A binder for this site has to solve a mixed chemical problem: covering exposed hydrophobic side chains while accommodating the acids, hydroxyl groups and positive charge among them. The target is a STAS domain-containing protein from Streptomyces, and the binder is a helical minibinder of 74 residues. All structures and binding outcomes here are computational estimates, and none has been measured.

Target sequence: MPDSVSRPTCIVEQYTSEGSWVVVVRGDLDMDTVPALREAMERAASALPVLILDVSEVSFADSTALNLLLRIHQTTTLRIAAAPAQMLRMLEVTGTDQVLNLYPSTEQACAATTR

Starting binder: SSFDAEELLRELMEELMEEYGIDESHAKYVEKFYRQMAELVEYLPKIASREQLEDFIRQEIEYFLEKLKREEEQ

The two are predicted to dock like this:
């Protein structure tokens, strides 16, 4: 597949569901992919009151990704759906699993009525 | 508190940059990474132990430096 895009991205899909903006990501969330993701999440947060990040196909997330999630969390209702084991371990080690709103699935994140 | 975490970050960063052979010719990337880590460690909820904090910081620096070295080898 030719690489005609100048900036790497992890974003697979974006859509709206019942007043929530859903961003679906895959692969690595790190310094290379976070800039495009930040822009998409900031646009979604300005458009709708609830932002759902589906991380079910994420292979790896680092501190750059964690910093992004915490910043967005402070400015909008952010729900993290379907976090894989590596990501859950990072959140537990840093204590941020007690801060971020985690859901087992995108469906449950869309249906939630609390932060 | 933030004194301990940022000093630990600085010490580990210097140690690992020397081990990986990364000098200050990559200063812009290193400075950006360092600022992001410093902000993160100041802002995080308390980590259960100093050992866990050190392990987290070390792993994140190693990941960054390994990525930087791979980009140099292109």
């Amino acid at each position: 597949m030719p690489d005609s895009v100048s900036r790497p991205t992890c974003i697979v899909e974006q859509y709206t569901s019942e007043g929530s903006w859903v961003v679906v990501v895959r692969g690595d969330l790190d310094m290379d992919t976070v800039p495009a993701l930040r822009e998409a999440m900031e646009r979604a947060a300005s458009a709708l009151p609830v932002l759902i990040l589906d991380v079910s196909e994420v292979s790896f997330a680092d501190s750059t990704a964690l910093n992004l999630l915490l910043r967005i969390h402070q400015t909008t209702t952010l729900r993290i759906a379907a976090a894989p084991a590596q990501m859950l371990r990072m959140l537990e080690v840093t204590g941020t699993d007690q801060v971020l709103n985690l859901y087992p699935s995108t469906e449950q994140a869309c249906a939630a009525t609390t932060r | 508190s933030s004194f301990d975490a940022e000093e630990l970050l600085r010490e580990l960063m210097e140690e690992l940059m020397e081990e990986y052979g990364i000098d200050e010719s990559h200063a812009k990337y290193v400075e950006k990474f360092y600022r992001q880590m410093a902000e993160l460690v100041e802002y995080l909820p308390k980590i259960a132990s100093r050992e866990q904090l050190e392990d987290f910081i070390r792993q994140e620096i190693e990941y960054f430096l390994e990525k930087l070295k791979r980009e140099e080898e292109q």

On the target, loops supply M31, F60 and the acids D30, D32 and D62. One helical stretch runs from S63 to Q74, and another carries M90, V93 and T94. The binder meets these with its second and third helices. Every replacement is made in the binder, and each variant is compared with the reference, the best design up to that point.

Up, down or flat: what does predicted binding do after E71K? It stays flat. The binder's E71 sits in helix 3, near the like charge of target D32. Lysine forms a salt bridge there and touches target M31, while binder Y43 loses target L70. The charges are better matched, but an exposed ion pair may be worth little in water. The starting design remains the reference.

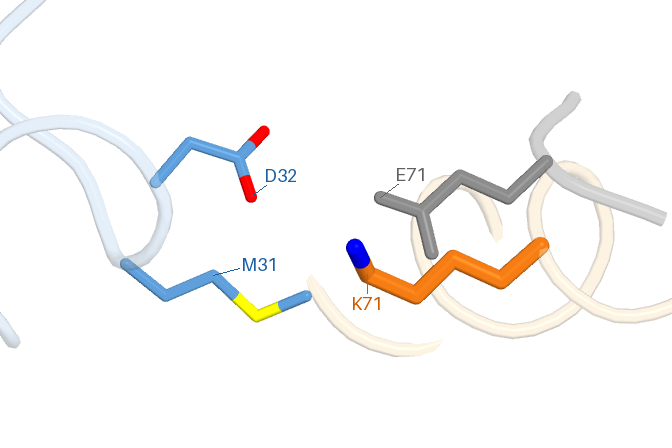
E71K beside target M31 and D32, with the old side chain gray, the new one orange and target residues blue. Each close-up shows one of several predicted models, with close polar atoms joined by dashes; the description keeps to bonds found in a majority of the models.

Is the variant with H26E and Y63I predicted to bind worse than the reference? No, they are comparable, and neither replacement is kept. Loop position 26 has no steady target contact in either form. In helix 3, Y63 hydrogen-bonds to target D30 and lies against target F60 and D62, whereas isoleucine keeps only F60. Binder I47 also loses target T94. The tyrosine's polar contact appears dispensable in this pairing.

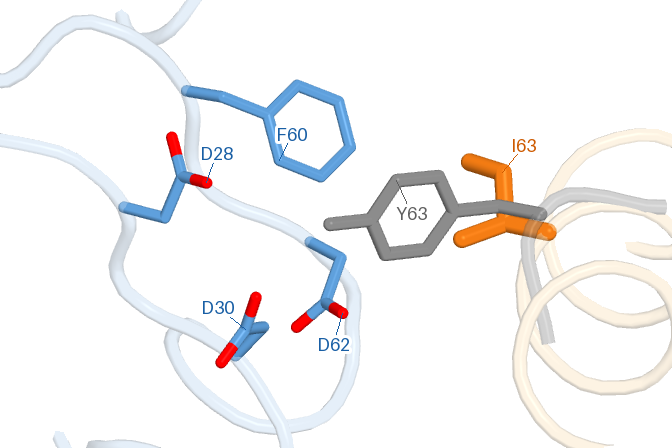
Y63I with target D28, D30, F60 and D62.

Predict the direction in which A48M and E60Q together shift affinity. Upward, by a large computed margin. Loop residue A48 has no steady contact, but methionine reaches target T94. In helix 3, E60 hydrogen-bonds to the side chain and backbone of target S63 while sitting near the negative D62. Glutamine keeps those bonds without the charge. Binder Y29 and K32 also gain contact with target M31, and Y29 bonds to target D32, though binder P45 leaves G95. Added packing and relieved repulsion could both contribute. This variant becomes the reference.

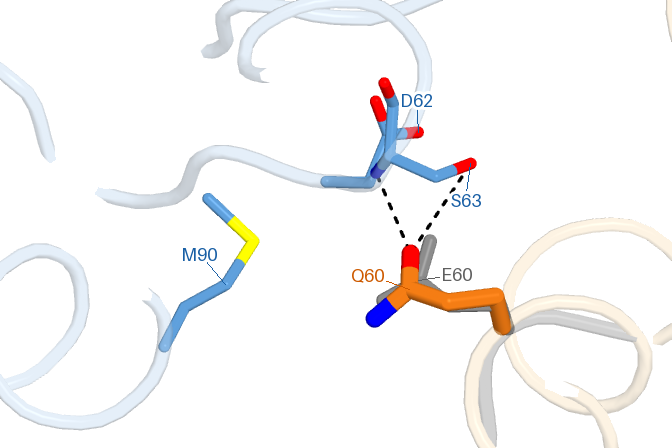
E60Q with target D62, S63 and M90.

Does F64N send predicted binding up, down or nowhere? Down, so it is set aside. In helix 3, F64 rests against target M31, and asparagine trades that contact for a hydrogen bond to target D62. Binder Y63 gains contacts with target D30 and D62, but binder Y29 and Q36 lose hydrogen bonds to target D32 and N67. In this background, the exchange apparently costs more than it returns.

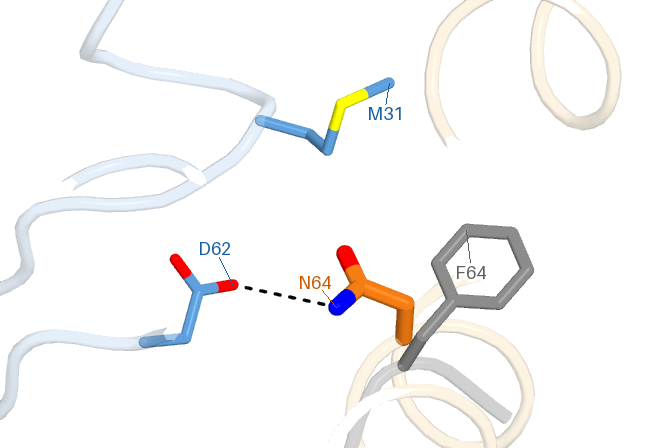
F64N with target M31 and D62.

Is the variant with Q36I and Y63H expected to be a worse binder than the reference? Yes, far worse, and it is dropped. Q36, in helix 2, hydrogen-bonds to target S63, T64 and N67, and binder Y63 lies against target F60. Isoleucine cannot make side-chain hydrogen bonds, and histidine offers a smaller, more polar ring. The variant cannot be placed reliably on the target, so neither its contacts nor each replacement's share can be read.

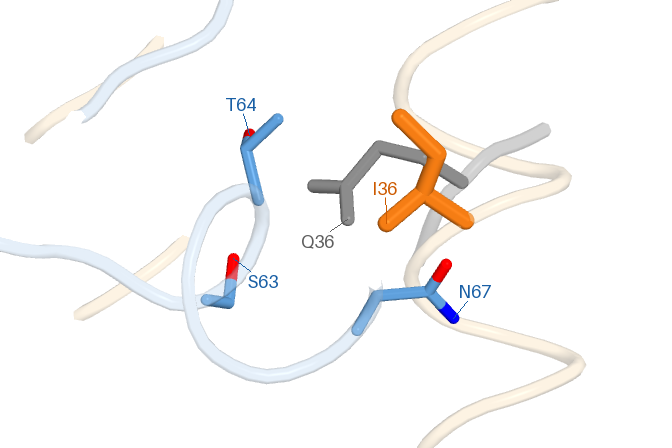
Q36I with target S63, T64 and N67.

Which way does Y29Q shift affinity? Downward, with a large predicted loss. Y29, in helix 2, covers target M31 and hydrogen-bonds to target D32. Glutamine can form hydrogen bonds but has no aromatic face to lay against methionine. The modelled complex becomes uncertain after this single replacement, which suggests that the tyrosine helps seat the binder. Y29 stays.

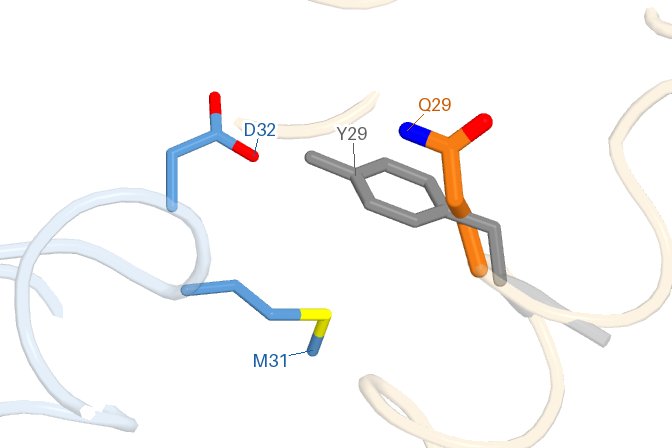
Y29Q with target M31 and D32.

Up, down or flat for predicted binding after Y29H? Far down, and the reference stands. Histidine still touches target M31 but lacks the tyrosine's bond to D32. Binder K32 and F33 lose M31 as well, and Q36 loses its bond to target N67, although P45 regains G95. A ring alone seems insufficient: the size and reach of tyrosine may support the whole cluster around the methionine.

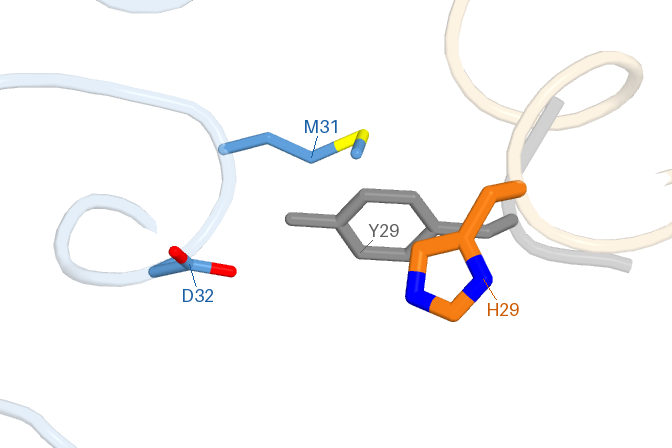
Y29H with target M31 and D32.

Is the variant with Y29A and Q36V predicted to bind worse than the reference? Yes, far worse, so both are discarded. Alanine only grazes target M31 and cannot bond to D32. Valine touches target N67 but gives up the glutamine's hydrogen bonds, while binder Y43 gains target Q74. Losing Y29 could suffice to explain the result, leaving the valine's own effect unknown.

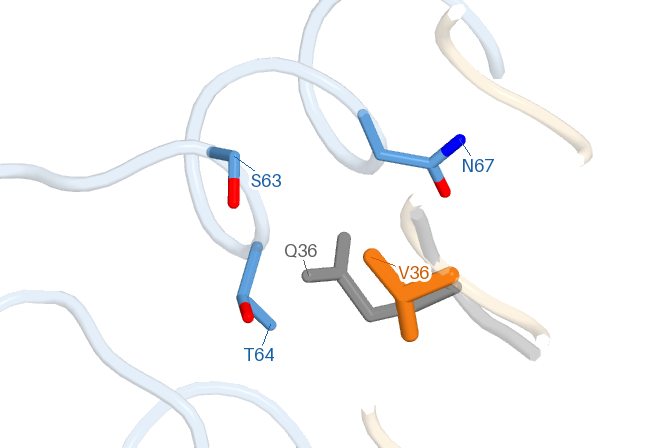
Q36V with target S63, T64 and N67.

Predict how I47L shifts affinity. Upward; affinity likely rises. At the end of helix 2, I47 touches target G95, whereas leucine reaches target T96 and V99. Leucine has the same volume but branches farther from the backbone, which plausibly lets it meet these side chains. It also tends to suit helices better. The variant becomes the reference.

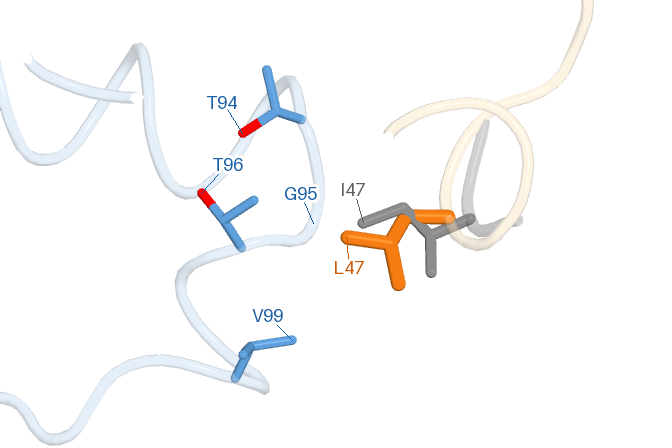
I47L with target T94, G95, T96 and V99.

After Q36T, is predicted binding up, down or flat? Flat, and Q36 is retained. The glutamine hydrogen-bonds to target S63 and T64, while the shorter threonine simply rests against target T64 and N67. Those particular bonds therefore seem optional, at least when a small polar residue maintains contact.

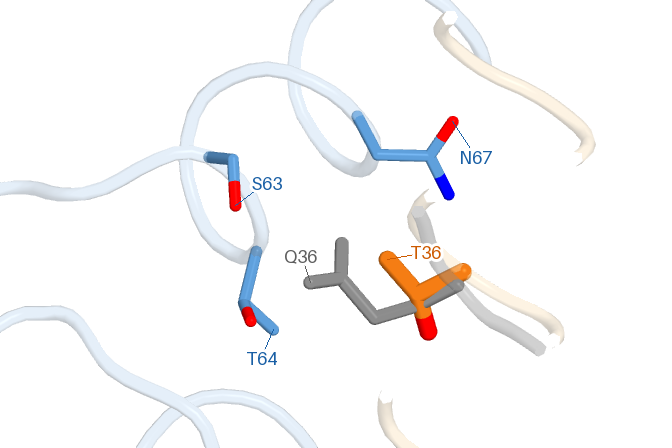
Q36T with target S63, T64 and N67.

Is the variant with P45K and F64N expected to bind worse than the reference? No, better, and it becomes the reference. Position 45, in helix 2, has no steady target contact before or after. N64 again exchanges target M31 for a hydrogen bond to D62. Binder L44 gains target T94 and Y63 gains D62, while Y29 loses its bond to D32 and L47 loses V99. The contacts do not explain why F64N fares differently here. Removing proline may ease the helix, but P45K is not tested alone, and the background now includes L47.

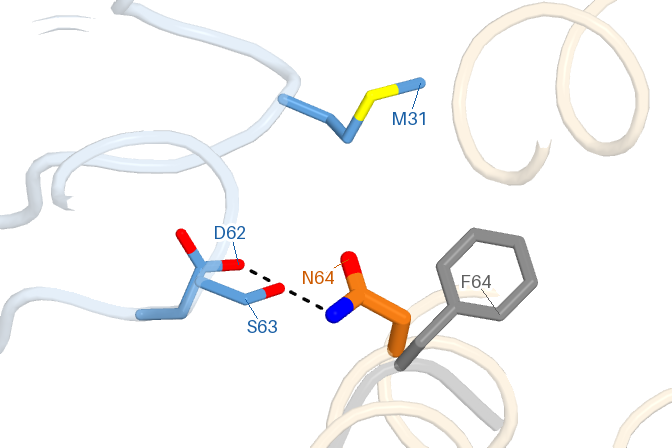
F64N with target M31, D62 and S63.

In which direction do M48T and Q60W move affinity? Downward; affinity likely drops, and neither is kept. M48 lies over target V93 and T94, while threonine keeps T94 and bonds to the V93 backbone. Tryptophan spreads across target D62, S63, L66, M90 and T94 but forfeits the glutamine's hydrogen bonds to S63. Smaller contacts shift elsewhere, and binder E39 loses its bond to target N67. Broader coverage may not repay the lost polar pairing, though the shorter residue at 48 could also be responsible.

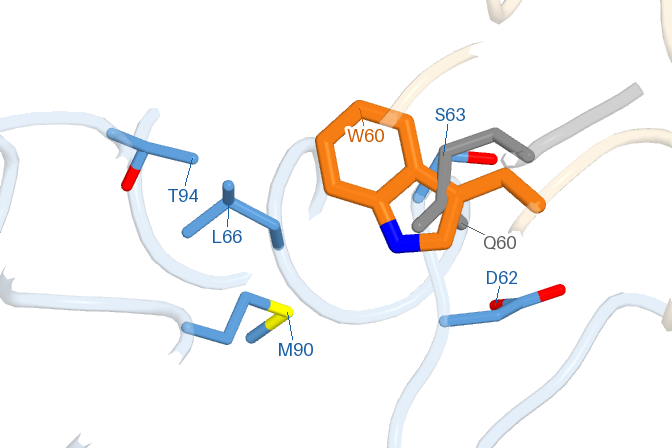
Q60W with target D62, S63, L66, M90 and T94.

Up, down or flat: where does predicted binding go with E39N and F56H? Far down, leaving the reference unchanged. E39, in helix 2, hydrogen-bonds to target N67 and forms a salt bridge with target R71. F56, in helix 3, fits against target S63, M90 and T94. Asparagine removes the charge, and histidine puts polar atoms into a largely nonpolar contact. Either could matter, and no trustworthy binding arrangement emerges to distinguish them.

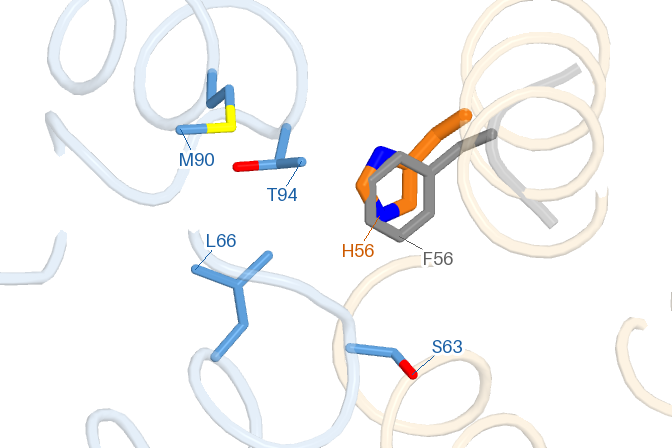
F56H with target S63, L66, M90 and T94.

Is the variant with M48F and K67L computed to bind worse than the reference? Yes, much worse, and it is dropped. A rigid ring replaces the flexible methionine over target V93 and T94. In helix 3, leucine removes the charge with which K67 bridges to target D30 and D32. Poor fit and unpaired acids are both plausible causes, but the variant's position on the target is too uncertain to tell.

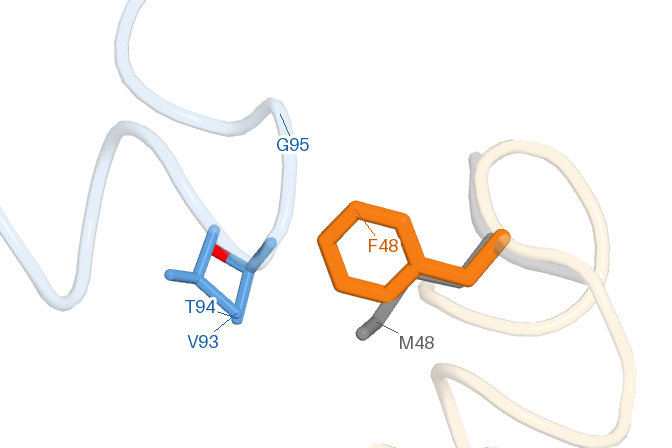
M48F with target V93, T94 and G95, the variant being laid onto the earlier design's pose.

Predict the direction in which Q36E shifts affinity. Neither direction; affinity is likely unchanged, so Q36 stays. The glutamine bonds to target T64 and N67. Glutamate leaves T64, bonds to N67 and forms a salt bridge with target R71. Meanwhile binder E39 loses its bond to N67, and binder K32 gains target M31. The two acids may be sharing the same partners for little net gain.

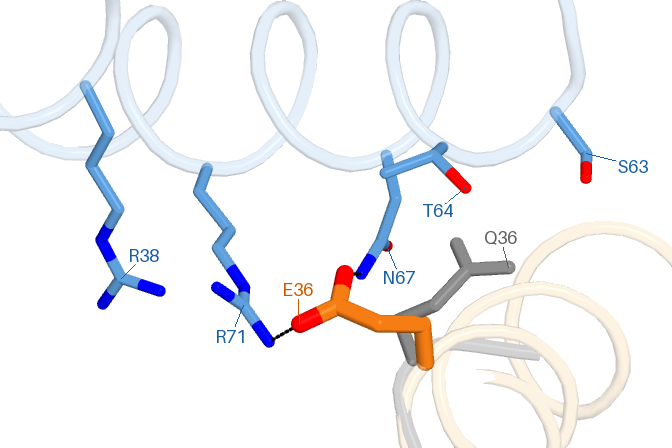
Q36E with target R38, S63, T64, N67 and R71.

Do E39K and Y43F take predicted binding up, down or nowhere? Down, and both are set aside. Lysine loses the glutamate's bonds to target N67 and R71 and puts a positive charge near that arginine. Farther along helix 2, phenylalanine keeps the tyrosine's contact with target L70. The charge reversal is the likelier cause, although it is not isolated.

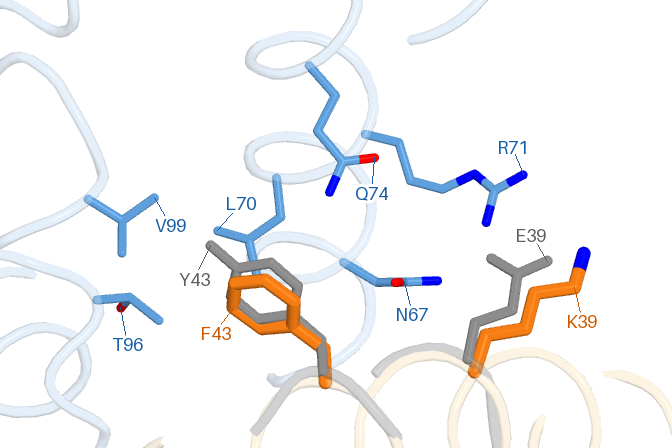
Y43F and E39K with target N67, L70, R71, Q74, T96 and V99.

Is the variant with Q36K and M37L predicted to bind worse than the reference? Yes, worse, so it is not carried forward. Lysine gives up the glutamine's bonds to target T64 and N67 and approaches the positive target R38. Next door in helix 2, methionine and leucine both merely brush target S63. Since threonine and glutamate are tolerated at 36, repulsion is a reasonable inference, though M37L may contribute.

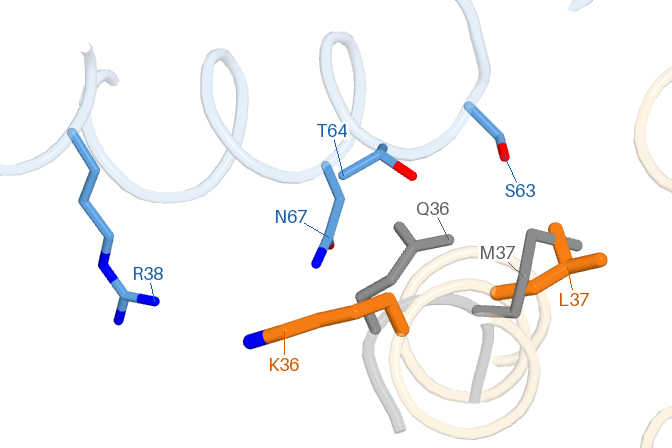
Q36K and M37L with target R38, S63, T64 and N67.

Which way do M48F and F56L shift affinity? Downward, with a large predicted loss, and neither is kept. Phenylalanine at 48 touches target T94 and G95 in place of V93 and T94. Leucine at 56 keeps target T94 but loses S63 and M90. Binder Q36 switches its side-chain bond from target T64 to N67, and binder E39 and Q60 lose bonds to target N67 and S63. Despite small gains elsewhere, the interface appears to settle less well, and either replacement could be the cause.

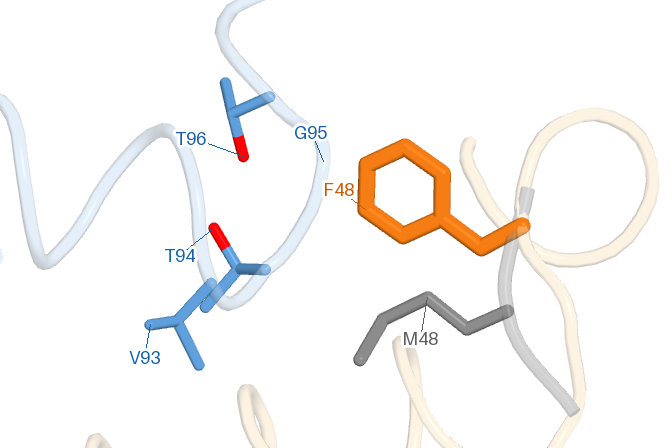
M48F with target V93, T94, G95 and T96.

The best design overall carries P45K, I47L, A48M, E60Q and F64N. It is predicted to bind far better than the start, with a confidently modelled interface.

Final binder: SSFDAEELLRELMEELMEEYGIDESHAKYVEKFYRQMAELVEYLKKLMSREQLEDFIRQQIEYNLEKLKREEEQ

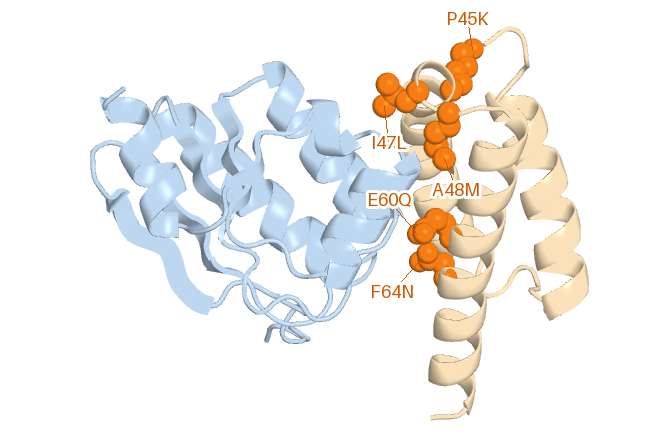
The whole final complex, with the target pale blue, the binder pale orange and side chains that differ from the start as orange spheres.

The predictions favor a binder that covers the target's nonpolar patches and matches the polar groups between them. The clearest requirement is tyrosine at binder position 29, joining F33 against target M31. Binder L40 and Y43 cover target L66 and L70, while L44, M48 and F56 gather around target T94, with M48 reaching V93 and F56 reaching M90. Leucine is preferred to isoleucine at 47.

Among polar positions, the predictions favor a neutral amide at binder 60 for target S63, an acid at 39 for target R71, and a lysine at 67 for target D30 and D32, although this evidence comes from paired replacements. Binder 36 accepts glutamine, threonine or glutamate, and N64 is supported only alongside K45 and L47. The changes to avoid are shrinking Y29 and, with less certainty about individual causes, placing positive charge at 36 or 39, a nonpolar branched residue at 36, a bulky ring at 48 or 60, or a smaller side chain at 56.